# An antibody Fv against ribosome-binding factor A

The target was ribosome-binding factor A from Sulfurimonas sp.

Target sequence: MTEAQIKLKRTESVLLELVPKALGQMNDKRLHELDILEVKCSRGKSDAKVYINPHQLKEQEKRDYLKLLRKARPIVETFCLKDQGWYRCPTFTFEFDEQLEKSKNIDDLFSKIAKRNKDEEEA

Starting Fv, heavy chain (HC) and light chain (LC), each numbered sequentially: VH: EVQLVESGAEVKKPGSSVKVSCMASGGSLSDYYVSWVRQAPGQGLEWMGGIIIVIDFTNYAQKFQGRVTITADASTSTVYMELSSLRSEDTAVYYCARDLKPVFSPGGGYGMDVWGQGTTVTVSS VL: QSALTQPASLSGSPGQSITISCSGSSSDVVDLDVVSWYQQHPGKAPKLIIYDVSKRPSGVSDRLSGSKSGTTASLTISGLQAEDEADYYCSSLDYDFRPVFGGGTKLTVL

All complexes described here were modeled, and the binding outcomes drawn from them are predictions rather than measurements.

## 1. HC Y33T/I55L/F104G and LC P99E

With HC Y33T/I55L/F104G and LC P99E, the Fv was predicted to bind far more weakly than the starting design, which remained the running best. HC Y33 and LC P99 had rested against target Y87, HC I55 against target T78, and HC F104 against target P74 and E77. The edits stripped away aromatic surface and added a charge, but the variant could not be placed reliably, and no single edit could be blamed.

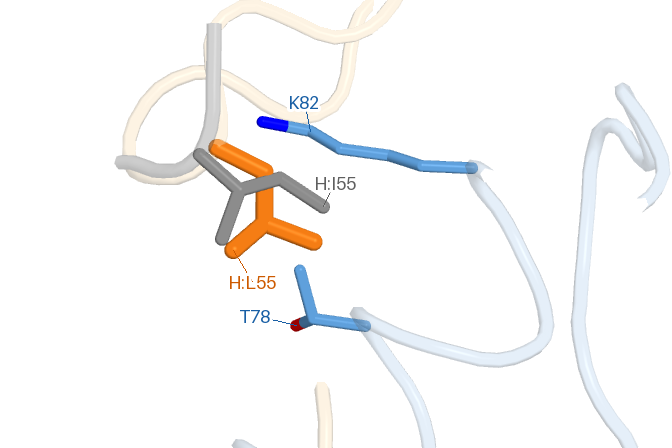
HC I55L overlaid on the earlier pose near target T78 and K82, with the old side chain gray, the new one orange and target residues blue. Each close-up shows one of several predicted models, with close polar atoms joined by dashes; the description keeps to bonds found in a majority of the models.

## 2. HC N59W/F104D

HC N59W/F104D made binding much less likely, by the model, and was dropped. HC N59 had hydrogen-bonded to the backbone of target G85, while HC F104 lay on a target helix. No dependable pose emerged. Tryptophan may have crowded the former site, or aspartate may have been repelled by target E77 at the latter.

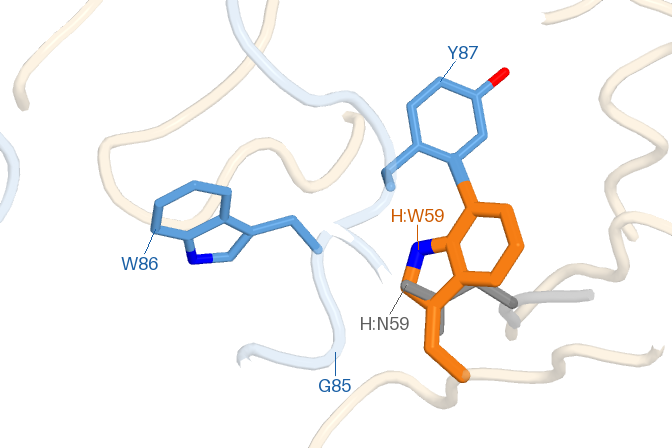
HC N59W with target G85, W86 and Y87.

## 3. HC S105A and LC D31Y

The pair HC S105A and LC D31Y was predicted to bind more tightly and became the running best. LC D31 had only grazed target R43 and G44, whereas tyrosine lay against target K45 and hydrogen-bonded to it. A tyrosine can meet both the aliphatic stem and the polar groups of a lysine. HC A105, like the serine before it, made only glancing contact, so the tyrosine seemed the likelier contributor, though it was not tested alone.

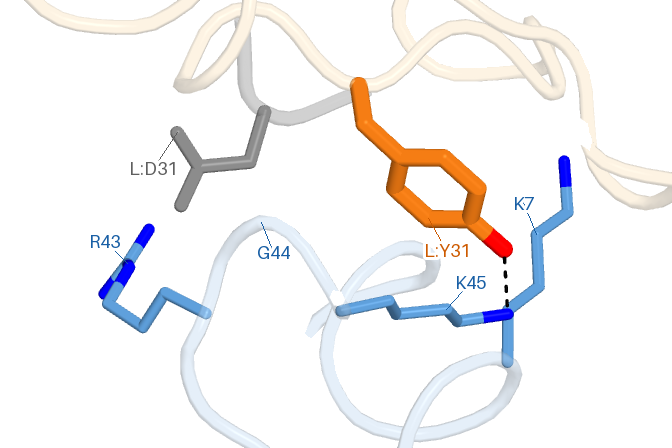
LC D31Y near target R43, G44 and K45, with the old binder overlaid on the new pose.

## 4. LC P99G

LC P99G alone was predicted to weaken binding greatly and was not kept. This CDR-L3 proline had pressed against target Y87, and with glycine the model found no convincing arrangement. The target's ring probably needed a nonpolar side chain to lean on here.

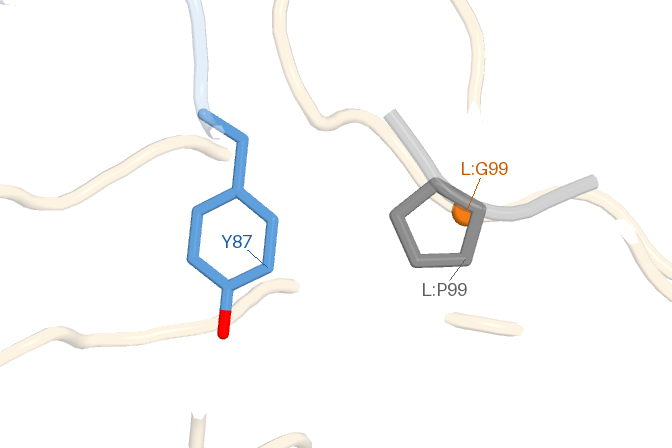
LC P99G overlaid on the earlier pose beside target Y87.

## 5. HC D99Q

After HC D99Q, the model rated binding far less likely, and the running best stood. The CDR-H3 aspartate had formed a salt bridge with target R88. Glutamine can hydrogen-bond but is longer and uncharged, and the variant's uncertain placement suggested that polarity could not replace the ion pair.

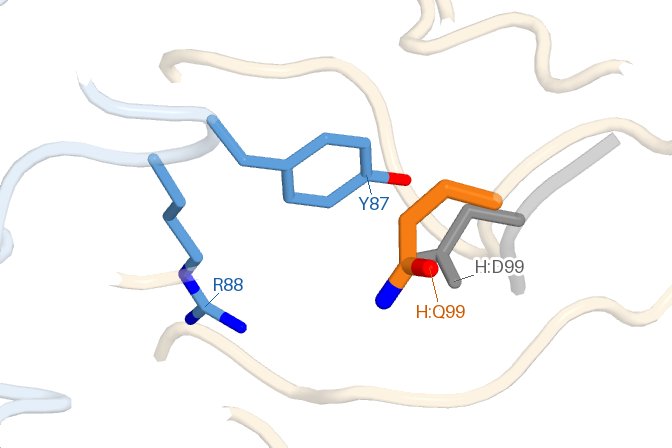
HC D99Q with target Y87 and R88.

## 6. HC G50Q/F57L/D99Q and LC F97H

Combining HC G50Q/F57L/D99Q with LC F97H gave much weaker predicted binding and was discarded. HC G50 had sat just within reach of target Y87. HC F57 had covered target L81, K82 and W86, and LC F97 target K45, W86, R88 and P90. No reliable complex resulted, but since HC D99Q had been damaging by itself, little could be inferred about the other edits.

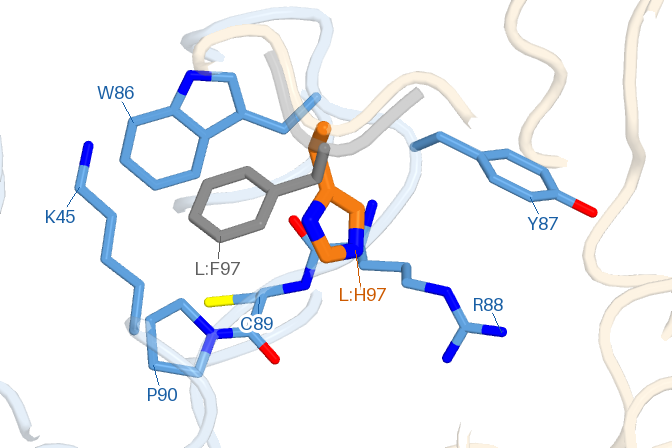
LC F97H overlaid on the earlier pose among target K45, W86, R88 and P90.

## 7. HC V34P/F104L and LC L93M/F97L

The design carrying HC V34P/F104L and LC L93M/F97L was far less likely to bind, by the model, and was set aside without a trustworthy pose. HC V34 had made a backbone hydrogen bond to target Y87, which proline, lacking an amide hydrogen, could have disturbed. The other edits reshaped nonpolar contacts: HC F104 with target P74, LC L93 with target R88, and LC F97 around target W86. Their effects could not be separated.

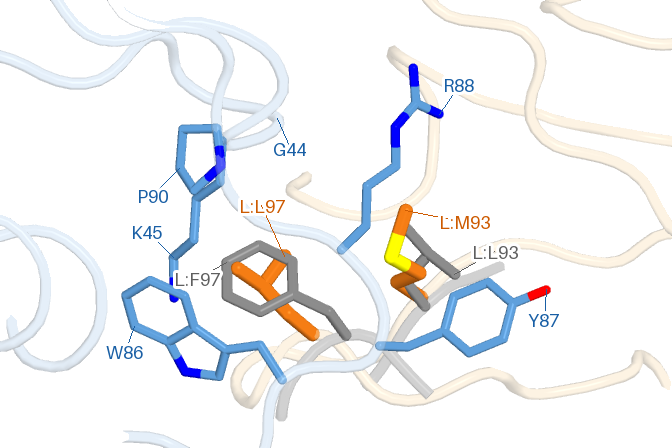
LC L93M/F97L with target K45, W86, Y87, R88 and P90.

## 8. HC F104L and LC Y31H

Predicted binding was much weaker with HC F104L and LC Y31H, so neither was retained. HC F104 had lain on target P74, its backbone hydrogen-bonded to target R73, and LC Y31 had held target K45. The new contacts could not be established. Both replacements were smaller, and either may have fallen short of its partner.

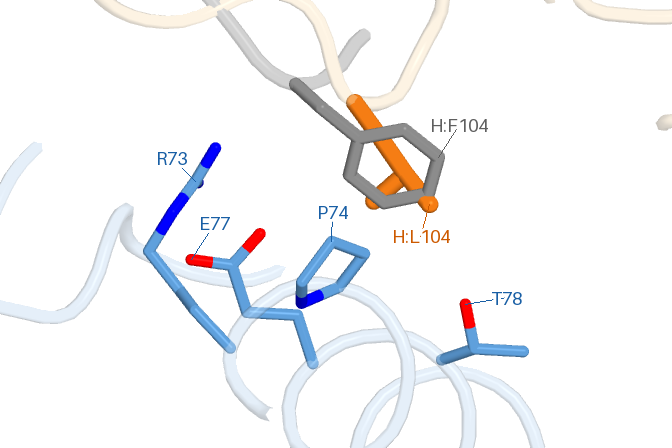
HC F104L beside target R73, P74, E77 and T78.

## 9. HC D99L

HC D99L was predicted to bind far more weakly and was rejected. Leucine roughly resembles aspartate in shape but cannot form the salt bridge to target R88, and the pose again became uncertain. Together with the glutamine result, this pointed to a need for negative charge.

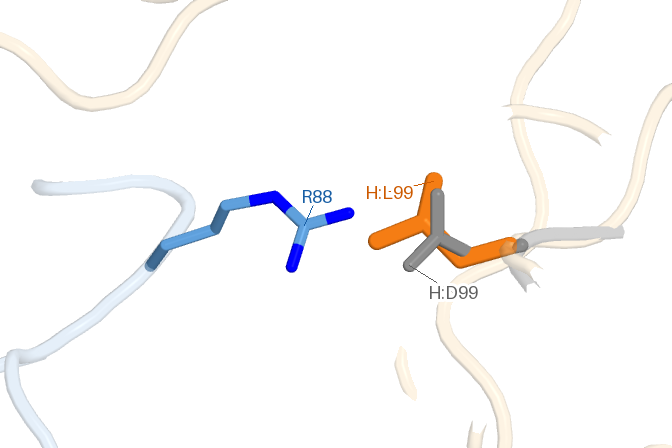
HC D99L overlaid on the earlier pose beside target R88.

## 10. HC I52V/G109F

By the model, HC I52V/G109F was much less likely to bind, leaving the running best unchanged. Shortening HC I52 removed light contact with target L81 and Y87, while HC F109 only skimmed target R88, as glycine had. Elsewhere, HC N59 and LC D96 lost contact with target Y87, although LC F97 gained a backbone hydrogen bond to it and HC F57 and F104 picked up contacts. These mixed shifts did not explain so large a drop.

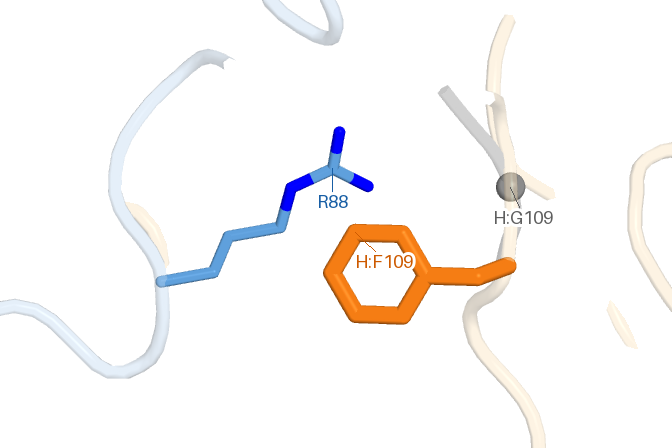
HC G109F near target R88.

## 11. HC F57Y and LC D33E/F97L/P99L

HC F57Y with LC D33E/F97L/P99L was predicted to bind more tightly, and all were carried into the new running best. HC Y57 stayed against target L81 and K82 and added a hydrogen bond to the backbone of target W86, plausibly through its hydroxyl. LC E33 kept the salt bridge to target R43 and lay along that residue, but gave up a hydrogen bond to target G44.

LC L97 retained target K45 and W86, released R88 and P90, and paired its backbone with that of target Y87. LC L99 preserved the nonpolar contact with Y87 that proline had supplied. Target Y87 also gained a hydrogen bond from HC D99 and contact with LC L93, while losing HC N59. The benefit belonged to the set, especially as LC F97L had also appeared in design 7.

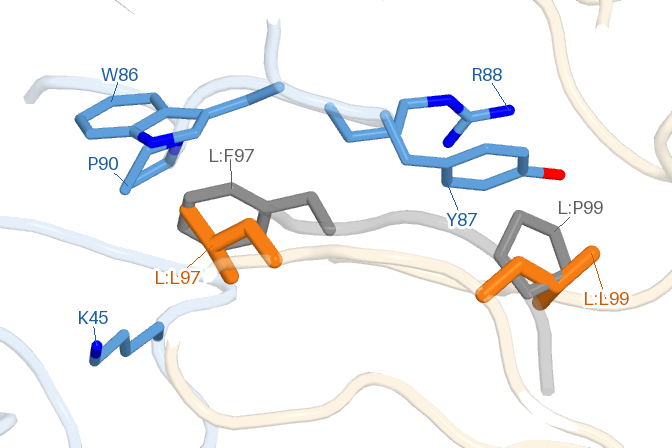
LC F97L/P99L with target K45, W86, Y87, R88 and P90.

## 12. HC I55E

The single edit HC I55E left the Fv predicted to bind much more weakly and was not adopted. This CDR-H2 isoleucine had nestled against target T78, with a backbone hydrogen bond to target K82. Despite the nearby lysine, glutamate yielded no credible pose, probably because this part of the helix favored a well-fitting nonpolar group.

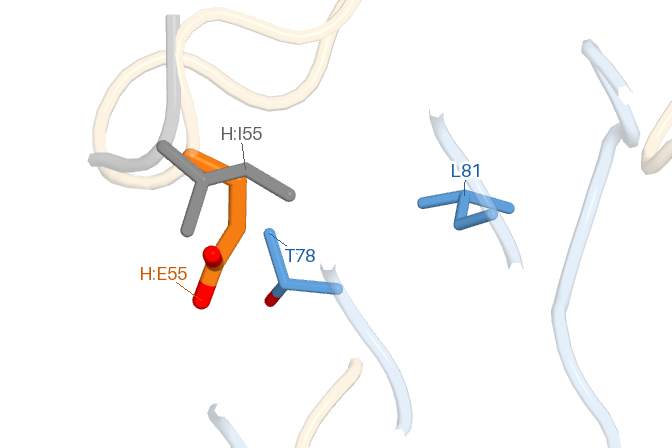
HC I55E overlaid on the earlier pose near target T78 and L81.

## 13. LC V34H

LC V34H made binding more likely, by the model, and joined the running best. Valine had scarcely reached target G44 and S46, whereas histidine settled against both. Its larger, polar ring apparently filled space beside these small loop residues. A salt bridge also appeared between LC D96 and target K7.

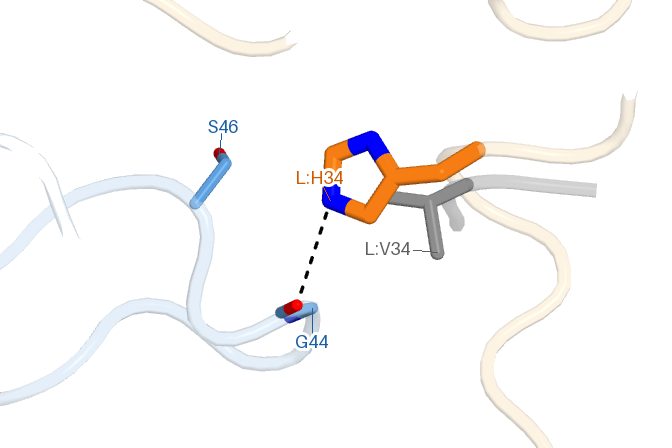
LC V34H with target G44 and S46.

## 14. LC Y95F

With LC Y95F, predicted binding was about the same, and the running best kept its tyrosine. Either ring lay against target A4 and K7, and the backbone hydrogen bond to target K45 persisted. The hydroxyl therefore seemed dispensable.

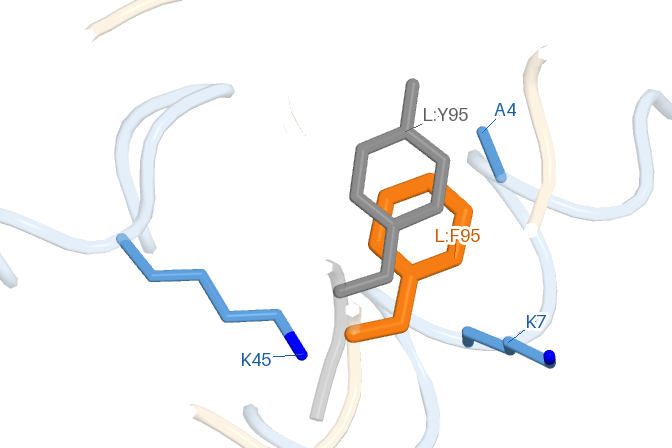
LC Y95F with target A4, K7 and K45.

## 15. HC F104M/Y110Q and LC D28G/L97M

HC F104M/Y110Q with LC D28G/L97M was predicted to bind far more weakly and was abandoned. HC M104 still touched target P74 but lost the backbone hydrogen bond to target R73. HC Y110 had lain against target R88, whereas glutamine met target Y87 instead. LC G28 gave up a faint contact with target K7, and LC M97 kept leucine's contacts while adding target R88. Elsewhere, LC H34 left target G44, and the salt bridge from HC D99 to target R88 vanished. That last loss was a plausible cause, given designs 5 and 9, though the edit responsible was unclear.

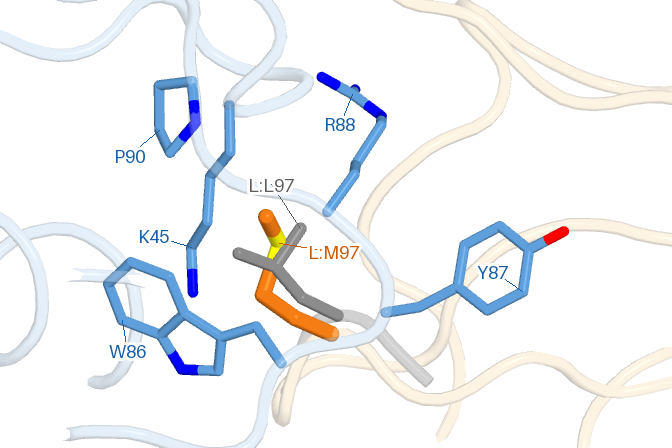
LC L97M among target K45, W86, Y87, R88 and P90.

## 16. HC Y33E

The model judged HC Y33E much less likely to bind, and it went no further. The CDR-H1 tyrosine had lain against target Y87, and the glutamate variant could not be positioned with confidence. Aromatic packing seemed to matter more here than any attraction to neighboring target R88.

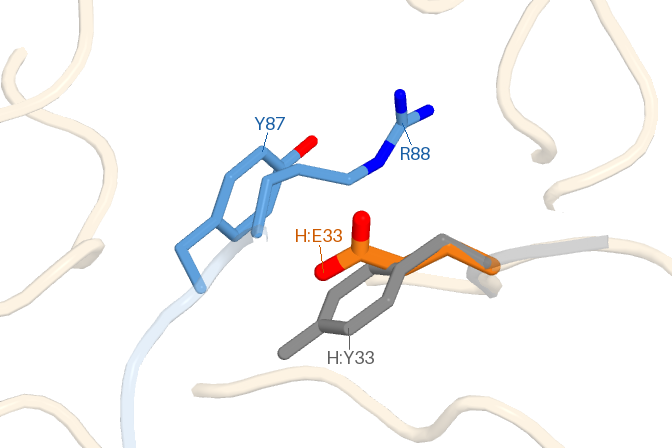
HC Y33E overlaid on the earlier pose near target Y87 and R88.

## 17. LC R98N

LC R98N was predicted to bind more tightly and became the running best. Neither residue made lasting contact with the target, so contacts did not explain the gain. Removing a positive charge may have eased the approach to a basic surface, or the edit may have altered CDR-L3's conformation.

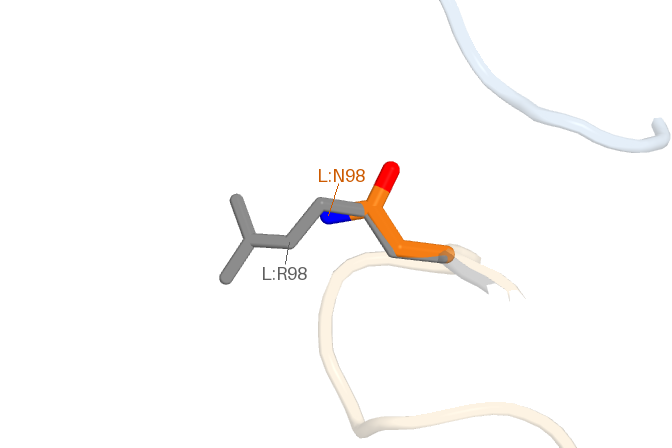
LC R98N, with no target residue close enough to be drawn.

## The final design

Design 17 was the overall best and was predicted to bind far more tightly than the start, with a confidently modeled interface. It carried HC F57Y/S105A and LC D31Y/D33E/V34H/F97L/R98N/P99L.

Final sequence: VH: EVQLVESGAEVKKPGSSVKVSCMASGGSLSDYYVSWVRQAPGQGLEWMGGIIIVIDYTNYAQKFQGRVTITADASTSTVYMELSSLRSEDTAVYYCARDLKPVFAPGGGYGMDVWGQGTTVTVSS VL: QSALTQPASLSGSPGQSITISCSGSSSDVVYLEHVSWYQQHPGKAPKLIIYDVSKRPSGVSDRLSGSKSGTTASLTISGLQAEDEADYYCSSLDYDLNLVFGGGTKLTVL

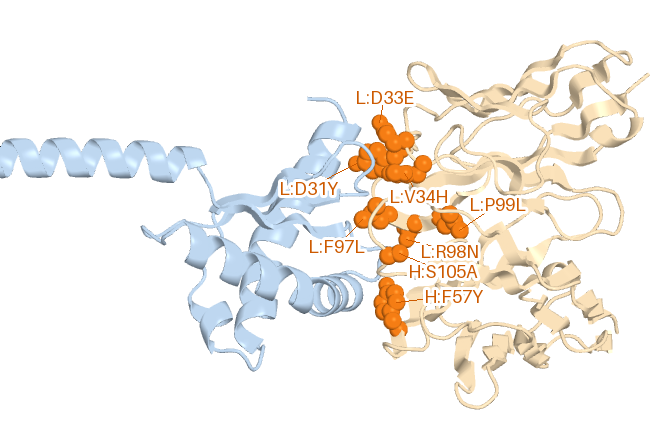
The final complex, with the target pale blue, the binder pale orange and side chains that differ from the start as orange spheres.

## What the predictions favored

The predictions favored a close grip on the target loop from G85 to R88. Target Y87 wanted aromatic and nonpolar neighbors: tyrosine at HC 33 and proline or leucine at LC 99, with LC L93 and L97 alongside in the final design. Target R88 wanted aspartate at HC 99. HC Y57 and N59 supplied hydrogen bonds to this loop's backbone.

At the target loop from R43 to S46, the favored designs placed tyrosine at LC 31, an acid at LC 33 and histidine at LC 34. On the target's helices, they used isoleucine at HC 55, either tyrosine or phenylalanine at LC 95, and phenylalanine at HC 104, although that residue was never replaced alone.

The changes to avoid, by the model, were neutralizing HC D99, putting glutamate into the nonpolar contacts at HC 33 or HC 55, and removing the side chain at LC 99. Although the site was rich in lysine and arginine, the predictions did not favor trading packing for negative charge at its nonpolar contacts.